Scientist: What surface does this minibinder cover on its target, an OTU domain-containing protein?

Target: MKKTAKSGNKQKQKETNAEIERLEREQALRHEREIAELKSQRGLDIVDIPPDGDCLYNAVANQLSRIKGFEQVCHLRRAAKYIREHKDDFIPFLESDDPLDEFEFEKYCHGVENESKDGGVWGGEPELNALSQSLERSIEVCNFAGFQYLIFGEQFNKTKPLIIVYHRHAYQLGAHYNSTAIRATS

Starting binder: SPFDEFAFILDLLKMMNEKKADEYEAIVAEVEAAGGSIEEAIRQLKERMKPKAFEILMRRYRQLQ

Predicted starting complex, target first:
Amino acid sequence: MKKTAKSGNKQKQKETNAEIERLEREQALRHEREIAELKSQRGLDIVDIPPDGDCLYNAVANQLSRIKGFEQVCHLRRAAKYIREHKDDFIPFLESDDPLDEFEFEKYCHGVENESKDGGVWGGEPELNALSQSLERSIEVCNFAGFQYLIFGEQFNKTKPLIIVYHRHAYQLGAHYNSTAIRATS
Amino acid sequence: SPFDEFAFILDLLKMMNEKKADEYEAIVAEVEAAGGSIEEAIRQLKERMKPKAFEILMRRYRQLQ
Repeated sequence: MKKTAKSGNKQKQKETNAEIERLEREQALRHEREIAELKSQRGLDIVDIPPDGDCLYNAVANQLSRIKGFEQVCHLRRAAKYIREHKDDFIPFLESDDPLDEFEFEKYCHGVENESKDGGVWGGEPELNALSQSLERSIEVCNFAGFQYLIFGEQFNKTKPLIIVYHRHAYQLGAHYNSTAIRATS
Repeated sequence: SPFDEFAFILDLLKMMNEKKADEYEAIVAEVEAAGGSIEEAIRQLKERMKPKAFEILMRRYRQLQ
């Protein structure tokens, strides 16, 4: 009993580890194919952005660094100003269902306006909308795993969009955004 | 697949409410595993999501079509 239980436990752990390694290899192969396809279909290279709580804003800043007139744009958490000015559009995204909770809304806005090290929160759908509107520029978010994309701020179609890539990590915490650049060597 | 499209959209939405986002992902995964249709997943999500959040989900889903 004791010997059998230990043997079964060790075998189960070994099988679990092998399955994890297999899934990681499969994900790596998919990743390589998706990178090649992005280059082929879209003419884009990925520009790596540090995987932290500011990655959305840093990816957008990287895009702006290559646009004439926007090279010095900072304070992208300025999206919080837009959110405060359009509160009714953002209340549905709050964790609390209480639309009268001014404290909850201000807590959210502080999470948008502060950097990750100062309690800032990771950005998604509402912040992408706010960024697009405040910058008056379309933002395309490409789903790396499926080559599908969403466009934020479609009305700003007179200029080329900012283009960032969303990565779903198979073995890492949280979602991640990278930037892109038009192909240098494809 | 329409299920992958929903997963993408739900990932972006979960930034405000991770616990509910995990619940929505589980619903979509269960419908897919059972061989159900995307329309069935849509009906179940509509019952669980706030109306505005569901409106945004569907707007994004239509954008991907």

Colleague: A patch of helices, strands and loops that mixes hydrophobic and charged side chains. All structures and effects here are computed predictions, unconfirmed by experiment. Each candidate is compared with the parent, the best design so far.

Scientist: What does K50L+Q63T do to the binder?

Colleague: Loop residue K50 touches target P92 and hydrogen-bonds to the L94 backbone. Q63, in helix 4, touches target L150 and bonds to I151 and E154. The predicted effect is negative. L50 rests against target E95 and T63 keeps only L150, so lost hydrogen bonds are a likely cost.

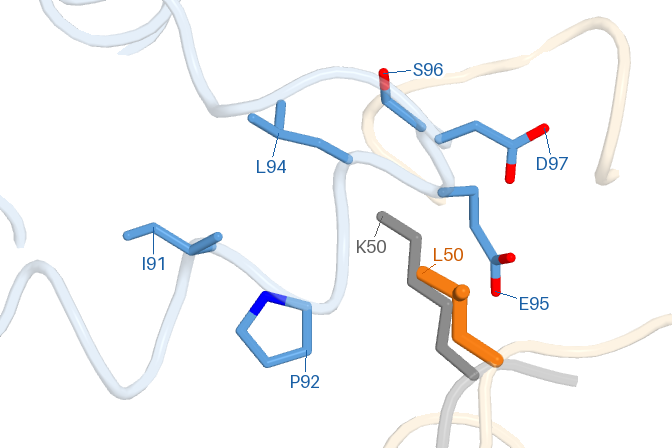
K50L near target P92, L94 and E95, with the old side chain gray, the new orange and the target blue. Throughout, dashed lines are the polar contacts of just the one model drawn; the text counts only contacts that most of the models share.

Scientist: And I9F+K50R?

Colleague: I9, in helix 1, has no stable contact, while K50 meets target P92 and L94. The predicted effect is negative here too. F9 grazes target Q148 and R50 lies against E95. Both K50 replacements lose the backbone bond, which may matter, though neither is isolated.

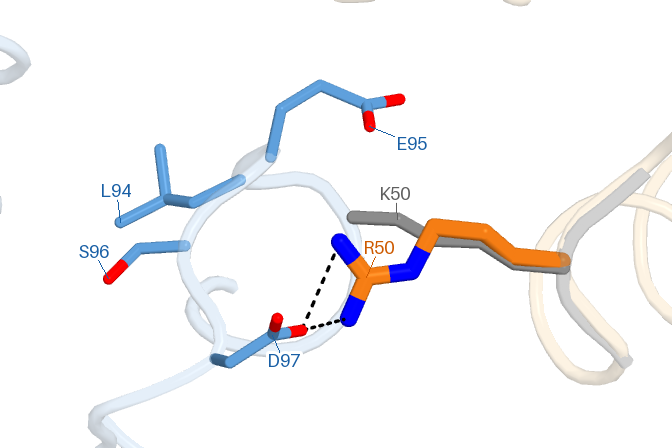
K50R near target L94 and E95, with the old binder laid onto the new pose.

Scientist: What about M15Q+M16H?

Colleague: In the loop after helix 1, M15 covers target W122, G123 and G124, and M16 meets F93, L94, Y108 and P126. The predicted effect is positive, making this the parent. Q15 keeps the same partners, while H16 leaves target L94 and hydrogen-bonds to E127. A polar ring may suit that acidic neighbor, but either replacement could be responsible.

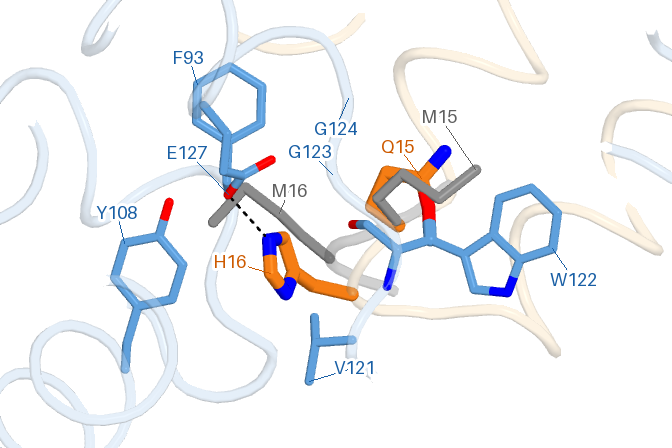
M15Q+M16H near target F93, W122 and E127.

Scientist: How does K14F+K46R fare?

Colleague: Neither loop residue K14 nor K46, in helix 3, holds a target contact. The pair has a positive predicted effect and is carried forward. F14 settles against target F93, as does binder L13, while R46 stays uninvolved. Aromatic packing is a plausible explanation.

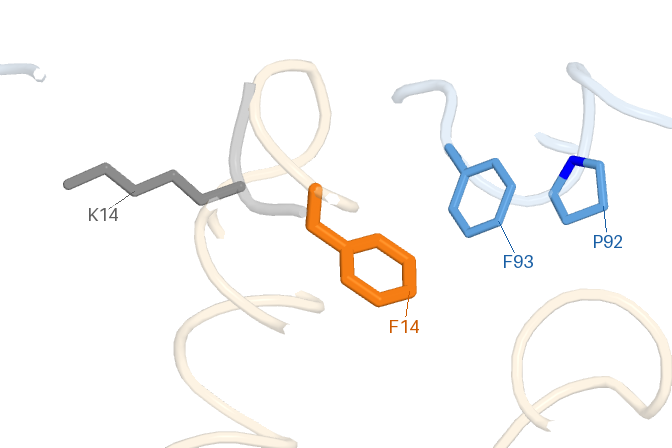
K14F near target P92 and F93.

Scientist: And F8H+A41L+I56V?

Colleague: F8, in helix 1, touches target N143, L150 and Y166. A41, in helix 3, has no partner, and I56, in helix 4, meets target F93. With a positive predicted effect, this becomes the parent. H8 meets target F144 and hydrogen-bonds to R168, V56 reaches target F93 and E125, and L41 makes no contact. Binder L12 also gains packing against target G124 and E125. The helices may seat better, but the credit cannot be divided.

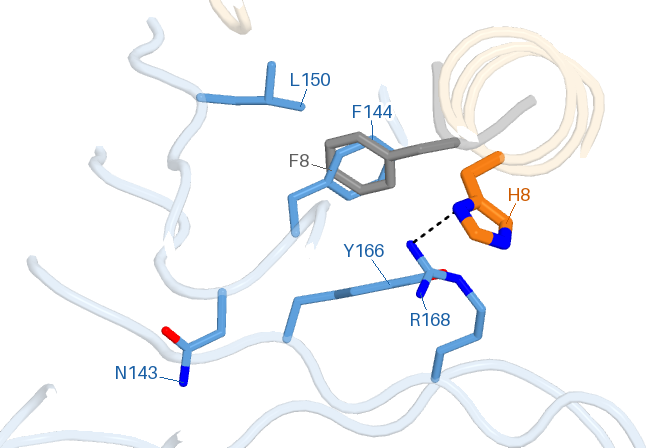
F8H near target F144, Y166 and R168.

Scientist: What happens with H8A+K20M?

Colleague: H8 holds target F144 and R168. K20, in helix 2, bonds to the target's P92 backbone and forms a salt bridge with D97. The predicted effect is neutral, so the parent stays. A8 keeps target F144, and M20 lies against L94 and E95. New packing may offset the lost polar bonds.

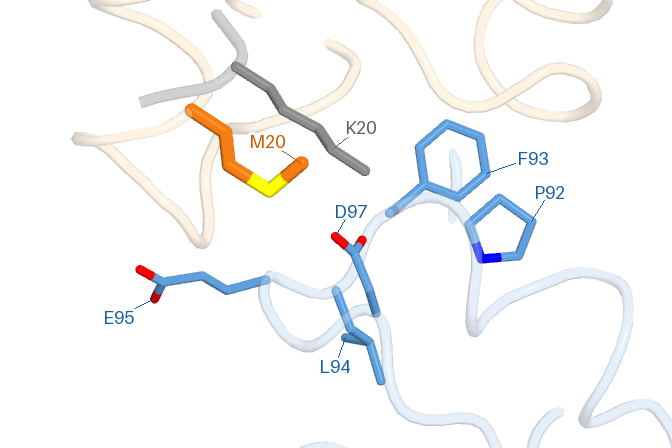
K20M near target P92, L94, E95 and D97.

Scientist: And D11E+A21R?

Colleague: D11, in helix 1, and A21, in helix 2, both lack stable target contacts. Essentially no change is predicted. The longer E11 forms a salt bridge with target R168, while R21 remains uninvolved. An added charge pair evidently need not help.

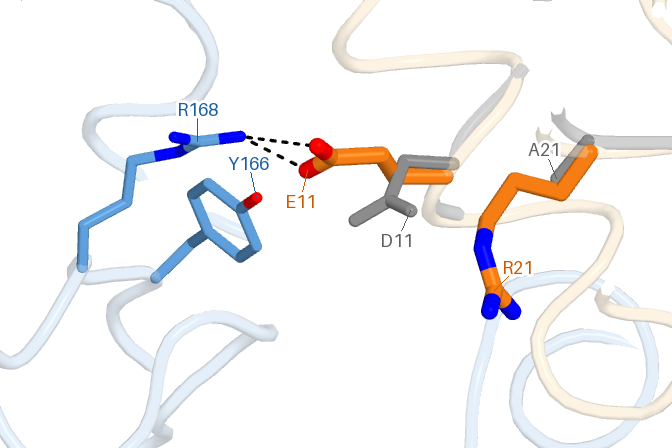
D11E+A21R, shown with target Y166 and R168.

Scientist: What about A53I+R60Y, in helix 4?

Colleague: A53 touches target F93. R60 pairs with target E125, lies against L150 and F152, and bonds to the I151 backbone. Their predicted effect is neutral. I53 adds target P92, and Y60 keeps the packing and hydrogen-bonds to E125. Tyrosine, large and polar-tipped, may cover much of arginine's role.

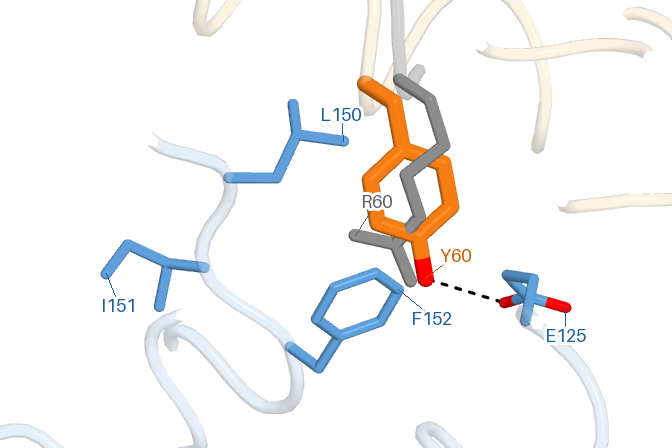
R60Y near target E125, L150, I151 and F152.

Scientist: And E5S+D11E?

Colleague: In helix 1, E5 only brushes target A145 and D11 has no partner. This comes out neutral in the prediction. Neither new residue makes a lasting contact, suggesting that both positions are peripheral.

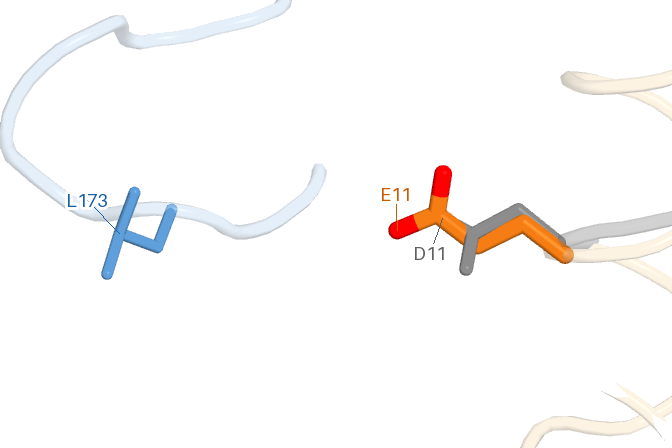
D11E near target L173.

Scientist: What does E5D+L12A+A53G do?

Colleague: E5 brushes target A145 and A53 meets F93. L12, in helix 1, nestles against target G124, E125 and F144, with a backbone bond to E125. The predicted effect is strongly negative. D5 has no contact, A12 touches only target E125, and G53 grazes P92 and F93. The binder shifts, and its R60 loses packing. Smaller side chains probably leave gaps, and glycine may loosen helix 4.

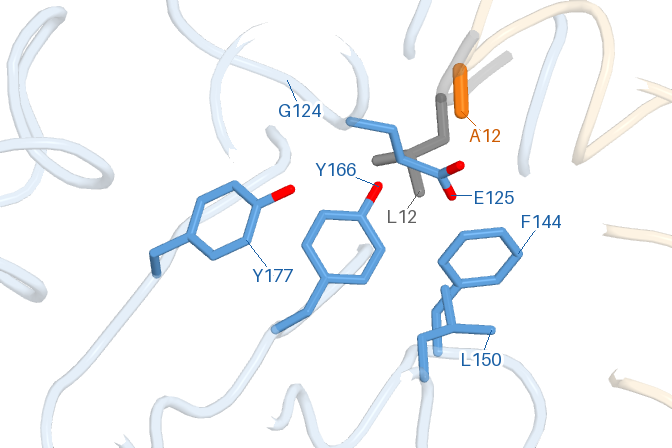
L12A near target G124, E125 and F144.

Scientist: And L12K+K20R?

Colleague: L12 occupies that same niche, and K20 holds target P92 and D97. Again the predicted effect is strongly negative. K12 touches target E125 and Y166 but loses G124, F144 and the backbone bond. R20 keeps only the salt bridge. Both L12 candidates suggest a need for hydrophobic bulk there, though each carries other replacements.

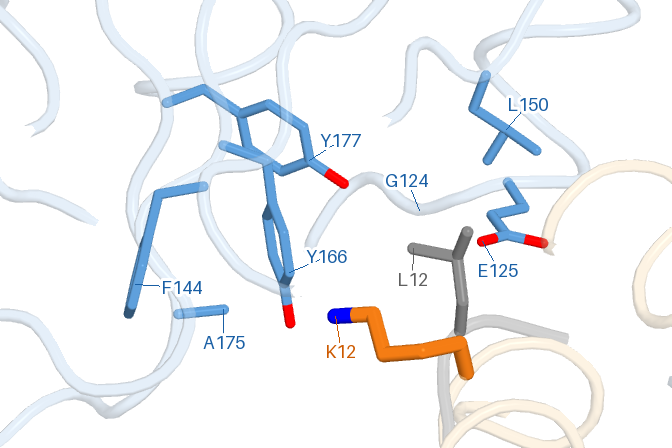
L12K near target E125, F144 and Y166.

Scientist: How about I9L+D11E+E47R?

Colleague: I9 now touches target F144, while D11 and helix 3's E47 have no partners. A neutral predicted effect leaves the parent in place. L9 keeps target F144, E11 skims G174, and R47 makes no contact. Leucine seems to do the same hydrophobic job as isoleucine.

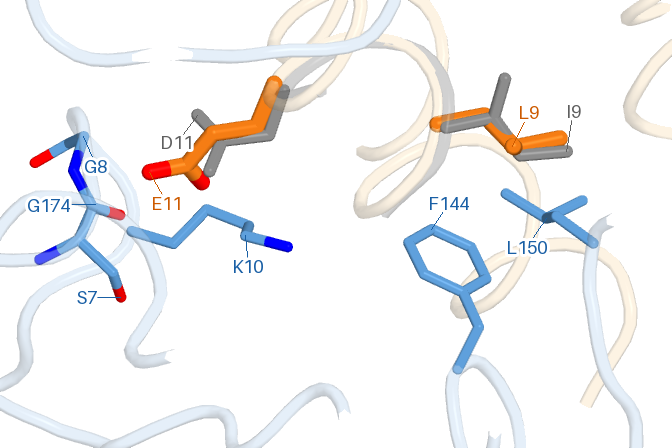
I9L+D11E near target F144, L150 and G174.

Scientist: And L13W+R60N?

Colleague: L13, in helix 1, meets target F93 and E125, while R60 spans E125, L150, I151 and F152. The pair has a strongly negative predicted effect. W13 adds target P126, N129 and F152, but N60 keeps only L150. Losing arginine's reach and salt bridge may outweigh the added packing, or tryptophan may crowd the site.

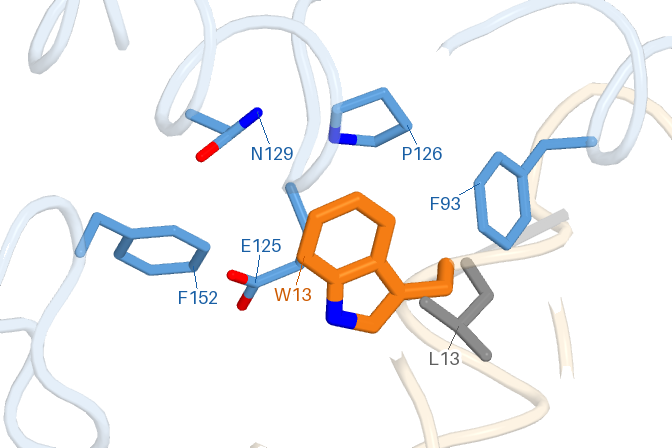
L13W near target F93, E125, P126, N129 and F152.

Scientist: What about E5W+L13Y+N17Y?

Colleague: E5 brushes target A145, and L13 meets F93 and E125. Loop residue N17 touches target L94 and E95, bonding to the L94 backbone. The predicted effect is negative, and large. W5 reaches target F144 and F147, Y13 keeps its partners, and Y17 adds target F93 but loses the bond. The binder shifts, and its H16 loses a backbone bond to target E95. The larger rings may disturb the fit.

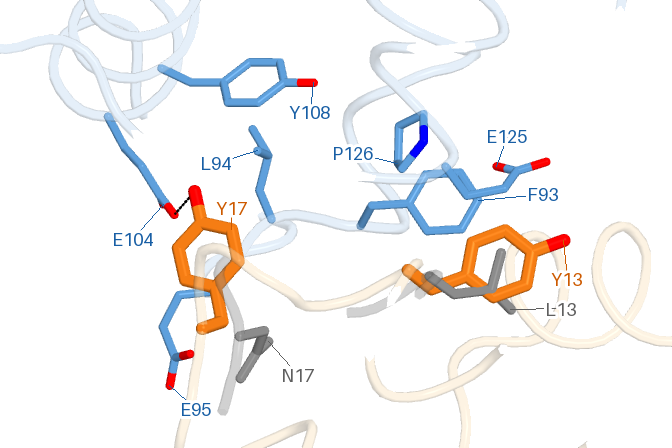
L13Y+N17Y near target F93, L94, E95 and E125.

Scientist: And H8F+I9L+D11E?

Colleague: H8 holds target F144 and R168, I9 touches F144, and D11 is free. The predicted effect is neutral. F8 returns to target N143, L150 and Y166, L9 meets L150, and E11 bonds to Y166 and R168. This looks like a comparable arrangement, so histidine is probably not essential.

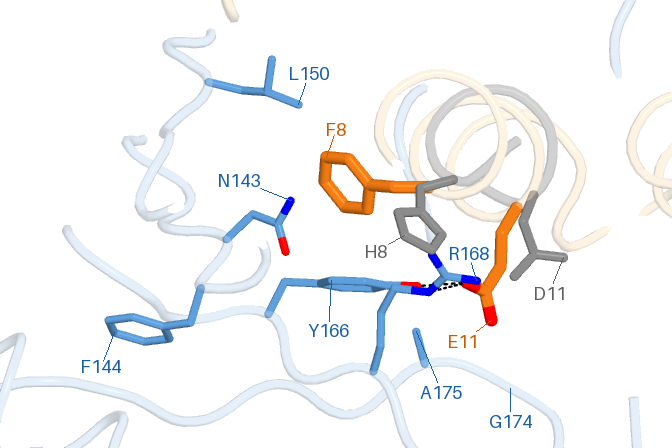
H8F+D11E near target N143, L150, Y166 and R168.

Scientist: Which design comes out best overall?

Colleague: The one carrying F8H+K14F+M15Q+M16H+A41L+K46R+I56V. Against the start, the predicted effect is strongly positive, and the interface is modelled with confidence.

Its sequence: SPFDEFAHILDLLFQHNEKKADEYEAIVAEVEAAGGSIEELIRQLRERMKPKAFEVLMRRYRQLQ

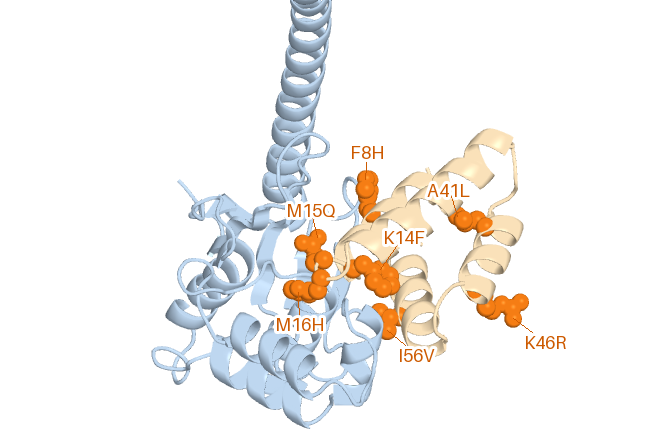
The final complex, with the target pale blue, the binder pale orange and side chains that differ from the start as orange spheres.

Scientist: So what does this target want from a binder?

Colleague: The predictions favor a hydrophobic center: binder L12 against target G124, E125 and F144, with binder L13, F14, A53 and V56 around target F93. Beside it they favor polar groups, with H16 bonding to target E127 and N17 to the target's L94 backbone. Position 60 suits a long side chain, arginine or tyrosine, that bonds to target E125 while covering L150 and F152. Binder positions 8, 9, 11 and 20 appear more forgiving.

They disfavor shrinking or charging L12, large aromatics at 13 and 17, a short residue at 60, and giving up the polar contacts of K50 and Q63. Because the replacements come in groups, each of these preferences is an inference.